# Side-chain changes in a minibinder against cytosine deaminase from Oxynema

The target surface covered by the binder is mostly helical and largely hydrophobic, with a few polar and charged side chains among its aliphatic and aromatic ones. It belongs to cytosine deaminase from Oxynema, of which the sequence below may represent a single domain. The binder is a helical protein of 64 residues.

Target sequence: MVFGSLYPFLAAIEPLPEAEILVVEGWLPDYALEAALAQFDRGNYRQLVTTGLPLARGSYLVEYRDFATLAAATLAAVGADRDRLVAVPGPAVMKDRTYASAVALREWSIATGTEVRAIDLISLGPHTRRSWLLFQLALSEIDVSVGAIAVEPMDYDPQRWWQSSAGVRSVISETIAYLYARFFQGTI

Starting binder sequence: DREAFEELLDEAENEDFKDDDDFHDFLERFKDVLEDLYDKHGFDDEDAELFRAAYDFLKSLLGE

Modelled complex:
């Protein structure tokens, strides 16, 4: 039972009632993108935004060369309103990929003159706390508040994550990554 | 320190642990890094809660 507190902390669910844009990380699997569309349809968001970096493999062989545009195409294929979809791709980077996506979103907001005060971020399970932190860091420079909505992963039972190697590896690695982001990516 | 933490993160993301001893050694090093991090920094309530949960989990896996 003590072990169970790691997952709920990492897999944060704290949406903001005033959020105007729903942001979903484009690397998420299709089932999580479908969950993002369901959240978009339930909420009062004016736009659904996908983020993501260039594909590391095969990008020159496919029509959608980054996860942001690929995720937007996936959402459109499953019924999302194309007029309310925006893909915000980020640059190729070797490290800090989540932060690079958050910065790309910030720069998109500045460049388009979008005057948003709050967004909700959809991410996958234990990755959510780290993504939430990094998006808050990047968007704080333009005074945008960030909520978080973790989608449950399908490759292990979240309520008993300590009983599978997939769950243990996921929770342990995301704990390490969150602490690194908390204490080393935001220092200075 | 940052370098030790970066090594742990790389191992967590990329390492196929070959056996239980290899994974056990990784967990011991992670526990040591957590102790050093706690000693070097003041944690707010949320960070302290995460540290305690992670530390207790690691102790459980290590049989402590």
């Amino acid at each position: 039972m003590v072990f169970g507190s790691l997952y709920p902390f990492l897999a944060a669910i704290e949406p903001l009632p005033e959020a105007e844009i729903l942001v979903v990380e484009g690397w998420l699997p299709d089932y999580a993108l479908e969950a993002a569309l369901a959240q978009f349809d339930r909420g009062n968001y004016r736009q659904l935004v996908t983020t993501g970096l260039p594909l590391a493999r095969g990008s020159y062989l496919v029509e959608y060369r980054d996860f942001a545009t690929l995720a937007a195409a996936t959402l459109a294929a499953v019924g999302a309103d194309r007029d309310r979809l925006v893909a915000v791709p980020g640059p190729a980077v070797m490290k800090d990929r989540t932060y690079a996506s958050a910065v790309a979103l910030r720069e998109w907001s500045i460049a388009t003159g979008t005057e948003v005060r709050a967004i909700d971020l959809i991410s996958l399970g234990p990755h959510t706390r780290r993504s939430w932190l990094l998006f808050q860091l990047a968007l704080s420079e333009i005074d945008v508040s960030v909520g978080a909505i973790a989608v449950e992963p399908m490759d292990y039972d979240p309520q008993r994550w300590w009983q599978s190697s997939a769950g243990v590896r996921s929770v342990i690695s995301e704990t390490i990554a969150y602490l690194y982001a908390r204490f080393f990516q935001g220092t200075i | 320190d940052r370098e030790a933490f970066e090594e742990l993160l790389d191992e967590a993301e990329n390492e196929d642990f070959k056996d239980d001893d290899d994974f056990h050694d990784f967990l011991e090093r992670f526990k040591d890094v957590l102790e050093d991090l706690y000693d070097k920094h003041g944690f707010d309530d949320e960070d302290a809660e995460l540290f305690r949960a992670a530390y207790d989990f690691l102790k459980s896996l290590l049989g402590e």

Every structure and binding outcome described here is a computational prediction, not a measurement. Each variant is made from, and compared with, the working design, meaning the best design up to that point. Initially this is the starting binder, which cannot be reliably placed on the target.

## 1. R2E

If R2E is made, the binder is predicted to bind about as well as before. In the variant, Glu2 in the binder's first helix forms a salt bridge with target Lys95 and rests against target Tyr180. The charges suit each other, but the starting binder offers no dependable contacts for comparison. The change is not kept.

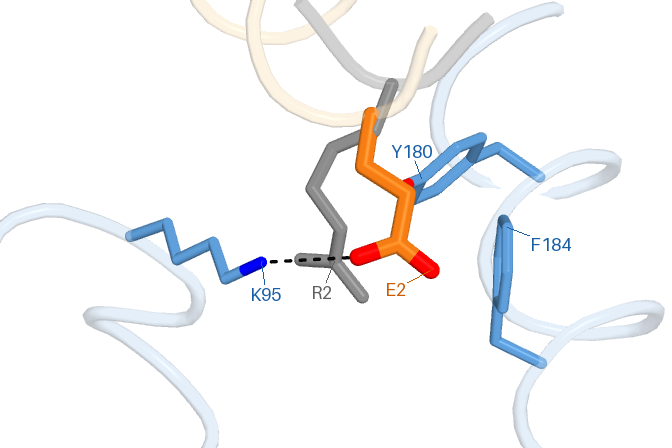
R2E near target Lys95, Tyr180 and Phe184, with the old binder laid onto the new pose, the old side chain in gray, the new one in orange and target residues in blue. The close-ups each come from a single predicted structure, whose polar contacts are dashed; the text goes by what most predictions agree on, which may be fewer bonds.

## 2. F17M/D47V

Carrying F17M/D47V, the binder is predicted to be impaired relative to the working design. The pair removes an aromatic ring from a binder loop and a negative charge from the third helix. Neither design can be placed with confidence, so contacts cannot explain the loss or assign it to one change. Both are dropped.

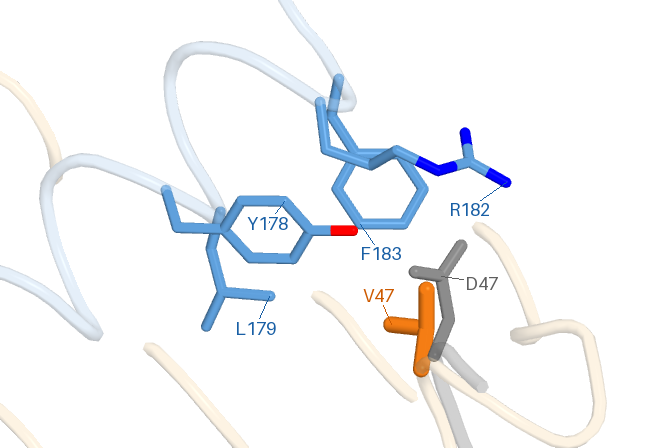
D47V with target Tyr178, Leu179, Arg182 and Phe183.

## 3. R2S

With R2S, the modelled complex seems about as tightly bound. Binder Ser2 lies against target Tyr180 but, being short and uncharged, forms no salt bridge. Arginine, glutamate and serine thus fare alike in this background, and Arg2 stays.

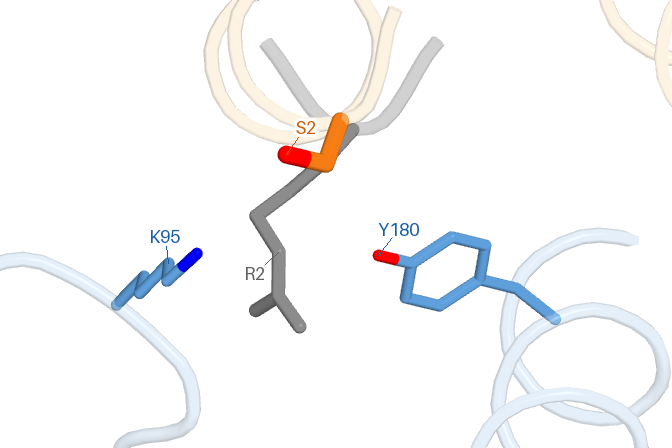
R2S near target Lys95 and Tyr180, with the old binder laid onto the new pose.

## 4. D44V

With D44V, the binder is expected to bind more tightly. The variant now has a defined position on the target, yet Val44, in the loop before the binder's third helix, makes no consistent contact with it. The benefit may be indirect, perhaps from altering the loop's shape or removing a charge from a very acidic stretch. D44V enters the working design.

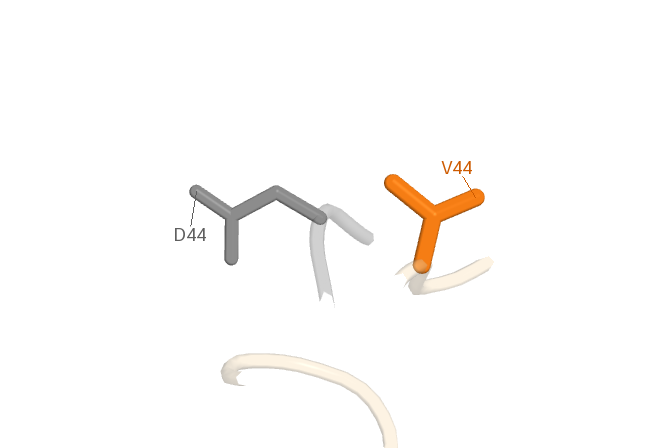
D44V, with the old binder laid onto the new pose and no target residue close enough to be drawn.

## 5. A12T/H41F

Following A12T/H41F, the binder is predicted to bind much more strongly. In its first helix, Ala12 has a backbone hydrogen bond to target Arg169, whereas Thr12 only grazes that residue. In its second helix, His41 contacts target Phe183, and Phe41 reaches both Phe183 and Phe184.

A nonpolar ring suits these neighbouring phenylalanines, which makes H41F a plausible source of the gain, although the two changes are not separated here. Both are carried forward.

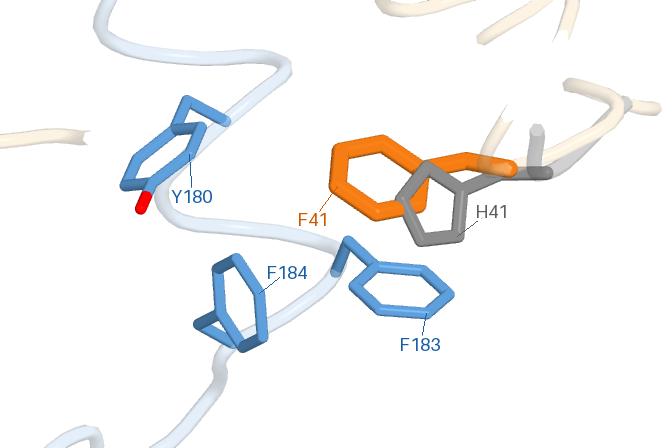
H41F with target Tyr180, Phe183 and Phe184.

## 6. R2E/D16E

R2E/D16E against the working design is roughly a tie in predicted binding. Binder Arg2 forms a salt bridge with target Asp96, and Glu2 pairs with target Lys95 instead, both lying against Tyr180. Because the target offers opposite charges side by side, either sign can apparently find a partner. Binder loop residue 16 has no lasting target contact as aspartate or glutamate. Neither change is kept.

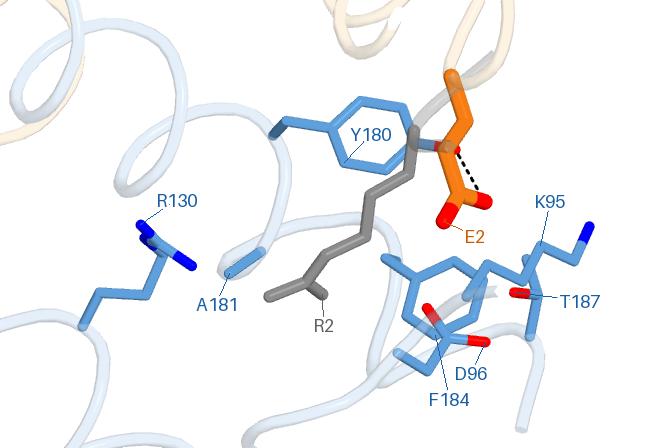
R2E with target Lys95, Asp96, Arg130, Tyr180, Ala181, Phe184 and Thr187.

## 7. F41M

If F41M is made, the binder is predicted to bind less well. Binder Phe41 touches target Phe183 and Phe184, while Met41 retains only Phe183. Hydrophobicity alone therefore seems insufficient, and a broad, rigid ring probably spans the aromatic pair better than a flexible chain. Phe41 stays.

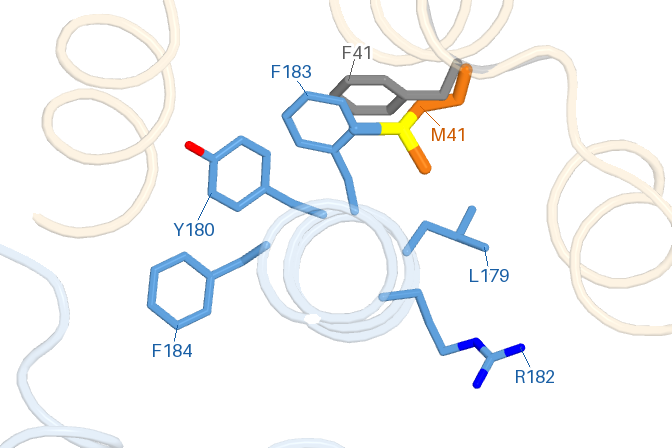
F41M with target Leu179, Tyr180, Arg182, Phe183 and Phe184.

## 8. L9M

Carrying L9M, the binder is essentially unchanged in predicted binding. Leu9, in its first helix, only brushes target Ser173, and Met9 sits more fully against it. A nonpolar chain probably has little to gain from this small polar residue. The change is not adopted.

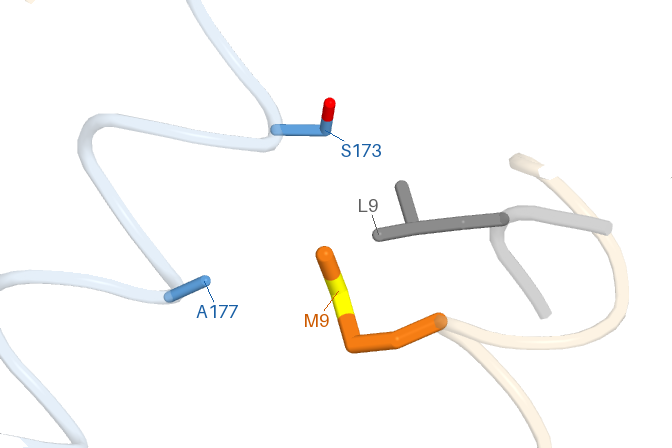
L9M with target Ser173 and Ala177.

## 9. A54I

With A54I, the modelled complex seems far more loosely bound. Ala54, in the binder's third helix, lightly touches target Leu6, Ile172 and Thr175, and with Ile54 the binder can no longer be reliably placed. Those light contacts might suggest room to fill, but the result implies a space too tight for a larger, branched side chain. Ala54 stays.

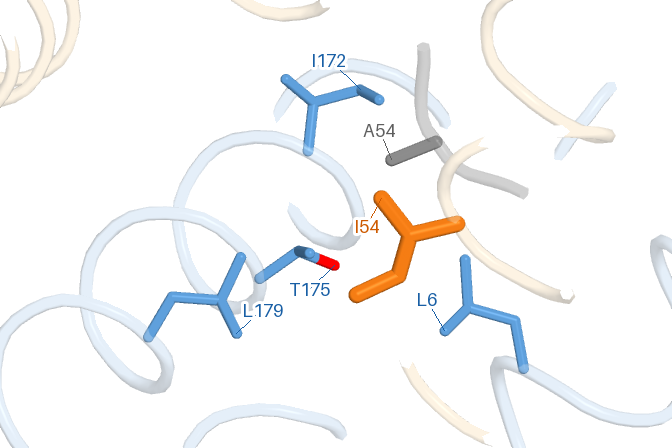
A54I with target Leu6, Ile172, Thr175 and Leu179.

## 10. D16E

With D16E alone, the binder is expected to bind about as tightly. Binder Asp16 has no persistent target contact, and the longer Glu16 just reaches target Arg169. Despite the opposite charges, no salt bridge appears, consistent with a loop position at the margin of the interface. The change is not kept.

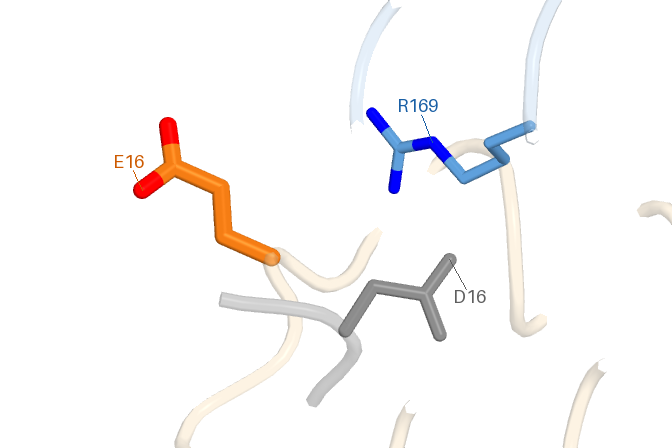
D16E near target Arg169, with the old binder laid onto the new pose.

## 11. L50M

Following L50M, the binder is predicted to bind much more weakly. Leu50, in its third helix, nestles among target Met1, Phe9, Tyr178 and Leu179. Met50 keeps Phe9 and Tyr178 but exchanges Met1 and Leu179 for Leu6 and Thr175. Elsewhere, binder Phe23 gains contact with target Arg169.

The new contacts evidently do not compensate. Branched leucine probably fits this hydrophobic pocket better than linear methionine, and Leu50 is retained.

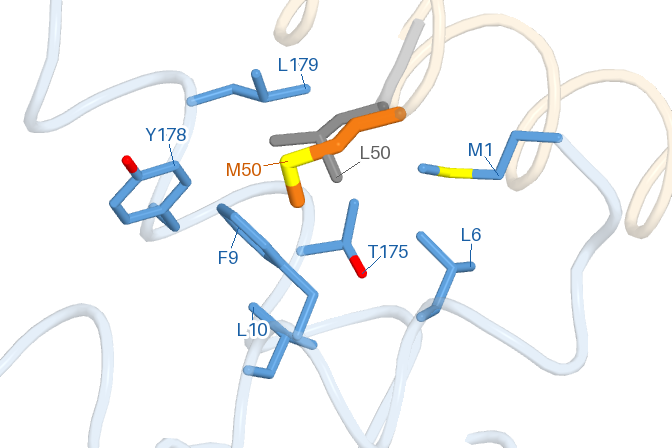
L50M with target Met1, Leu6, Phe9, Leu10, Thr175, Tyr178 and Leu179.

## 12. F41L/L50M

Between F41L/L50M and the working design, predicted binding strongly favors the working design. Binder Phe41 covers target Phe183 and Phe184, and Leu50 occupies the pocket beside target Tyr178 and Leu179. With both replaced, no dependable binding position remains. L50M is already very costly alone, so the effect of Leu41 cannot be judged separately. Both changes are dropped.

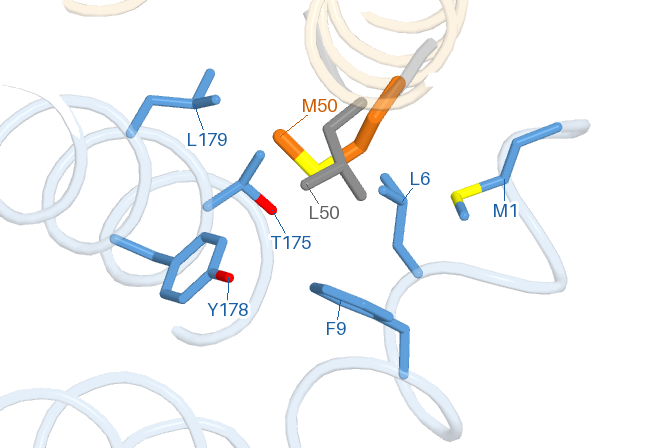
L50M near target Met1, Leu6, Phe9, Thr175, Tyr178 and Leu179, with the variant laid onto the earlier design's pose.

## 13. E6K

If E6K is made, the binder is predicted to bind about equally well. Glu6, in its first helix, makes no regular target contact, whereas Lys6 lies against target Lys95 and forms a salt bridge with Asp96. The attraction may be offset by the neighbouring positive charge or by competition from water. Glu6 stays.

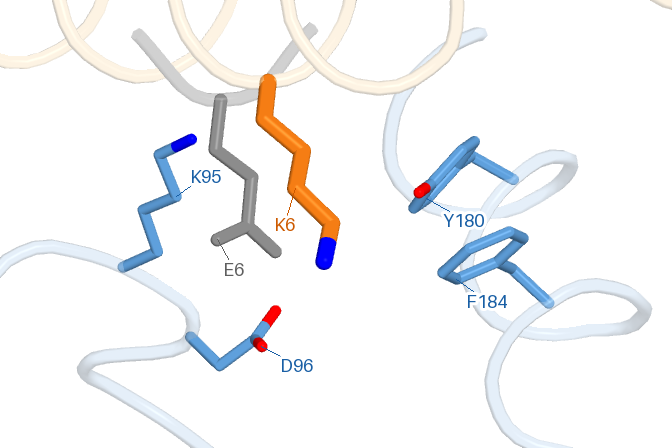
E6K near target Lys95, Asp96, Tyr180 and Phe184, with the old binder laid onto the new pose.

## 14. A53S

Carrying A53S, the binder is impaired in predicted binding. Ala53, in its third helix, sits against target Met1 and Leu6. Ser53 preserves these contacts and adds a hydrogen bond to the backbone of Met1. That bond may not repay the cost of placing a hydroxyl among nonpolar side chains, and serine also favors helices less than alanine does. The change is rejected.

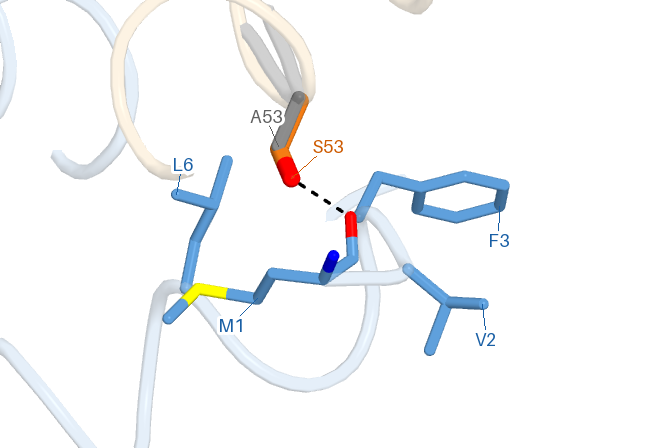
A53S with target Met1, Val2, Phe3 and Leu6.

## 15. F43V/A53L

With F43V/A53L, the modelled complex seems much more loosely bound. In the working design, binder loop residue Phe43 contacts target Leu179, and Ala53 contacts target Met1 and Leu6. The variant has no well-defined placement. Valine may be too short to reach Leu179, or leucine may crowd the target's N-terminus, but the effects cannot be separated. Neither change is kept.

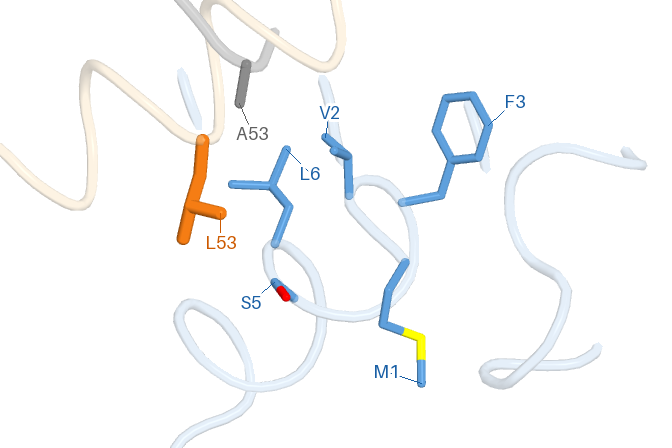
A53L with target Met1, Val2, Phe3, Ser5 and Leu6.

## 16. F30R

With F30R, the binder is expected to bind more tightly. Phe30, in its second helix, contacts target Ile172, Ser173 and Ile176. Arg30 keeps both isoleucines, loses Ser173 and forms no salt bridge with the target, so the contacts alone do not explain the gain. Possibly its aliphatic stem supplies enough packing while its charged tip suits the solvent or the acidic binder. F30R joins the working design.

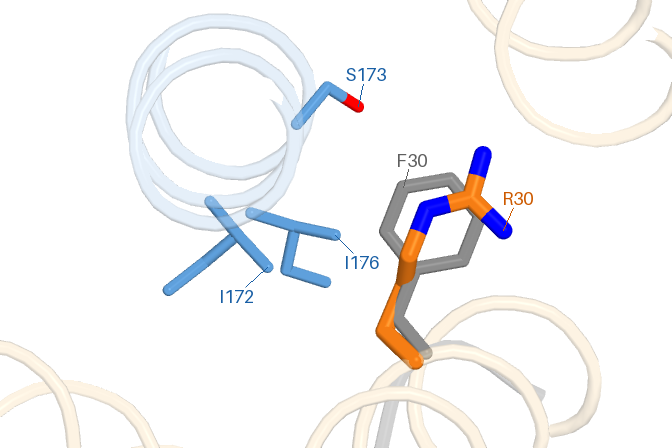
F30R with target Ile172, Ser173 and Ile176.

## 17. A54K

Following A54K, the binder is predicted to bind far more weakly. Binder Ala54 fits beside target Leu6, Ile172 and Thr175, while the Lys54 variant cannot be positioned with confidence. Burying a charge would be costly, but uncharged isoleucine also fares very poorly here, so excess size is the likely common cause. Ala54 is retained.

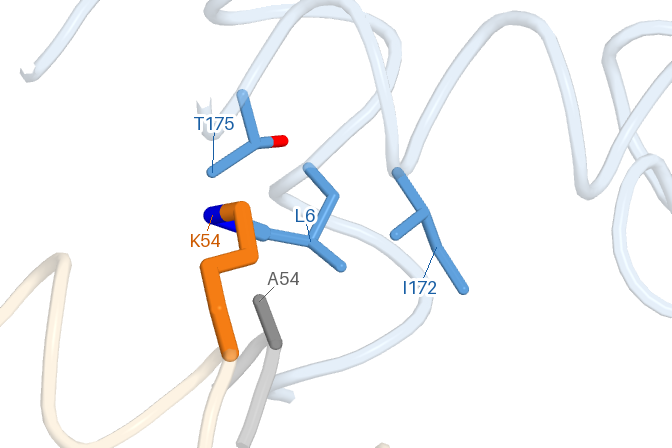
A54K with target Leu6, Ile172 and Thr175.

## Final design

The best design overall carries A12T/F30R/H41F/D44V. It is predicted to bind far better than the starting binder, and its interface is modelled with confidence.

Final binder sequence: DREAFEELLDETENEDFKDDDDFHDFLERRKDVLEDLYDKFGFVDEDAELFRAAYDFLKSLLGE

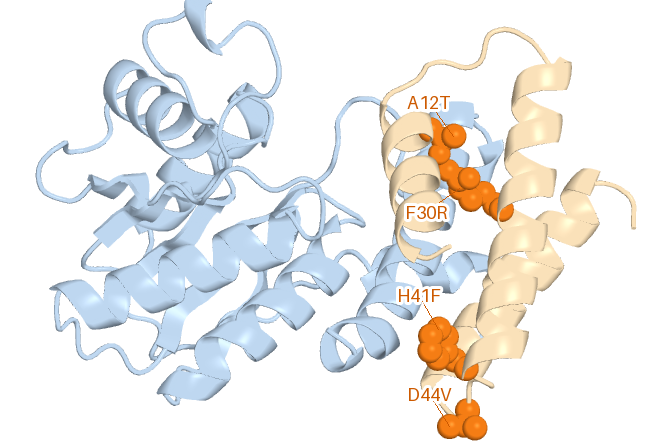
The whole final complex, with the target in pale blue, the binder in pale orange and the side chains that differ from the start as orange spheres.

## What the target wants from a binder

The predictions favor a closely fitted hydrophobic face, supplied mainly by the binder's second and third helices. Position 41 does best with phenylalanine against target Phe183 and Phe184, and position 50 with leucine among target Met1, Phe9, Tyr178 and Leu179. Alanine is preferred at 53 and 54, where the third helix approaches target Leu6. Arginine is favored over phenylalanine at 30, over target Ile172 and Ile176, and valine over aspartate at 44, apparently without direct contact.

Other modelled contacts are not tested individually. Binder Phe57 lies among target Phe3, Trp161, Trp162, Val168 and Ile172, and binder Leu58 adjoins Ile172. Binder Phe5, Val33 and Leu34 meet target Ile176, while Phe17, Phe23 and Phe26 cover the stretch from target Ser165 to Arg169. Binder Phe43 and Asp47 contact target Leu179 and Phe183, with Asp47 also forming a salt bridge to Arg182.

The predictions argue against larger side chains at binder position 54, serine at 53 and methionine at 41 or 50. The changes tried at 2, 6, 9 and 16 make little difference, even when they add a salt bridge. On this surface, the modelled results favor preserving the fit of the nonpolar core over adding polar contacts.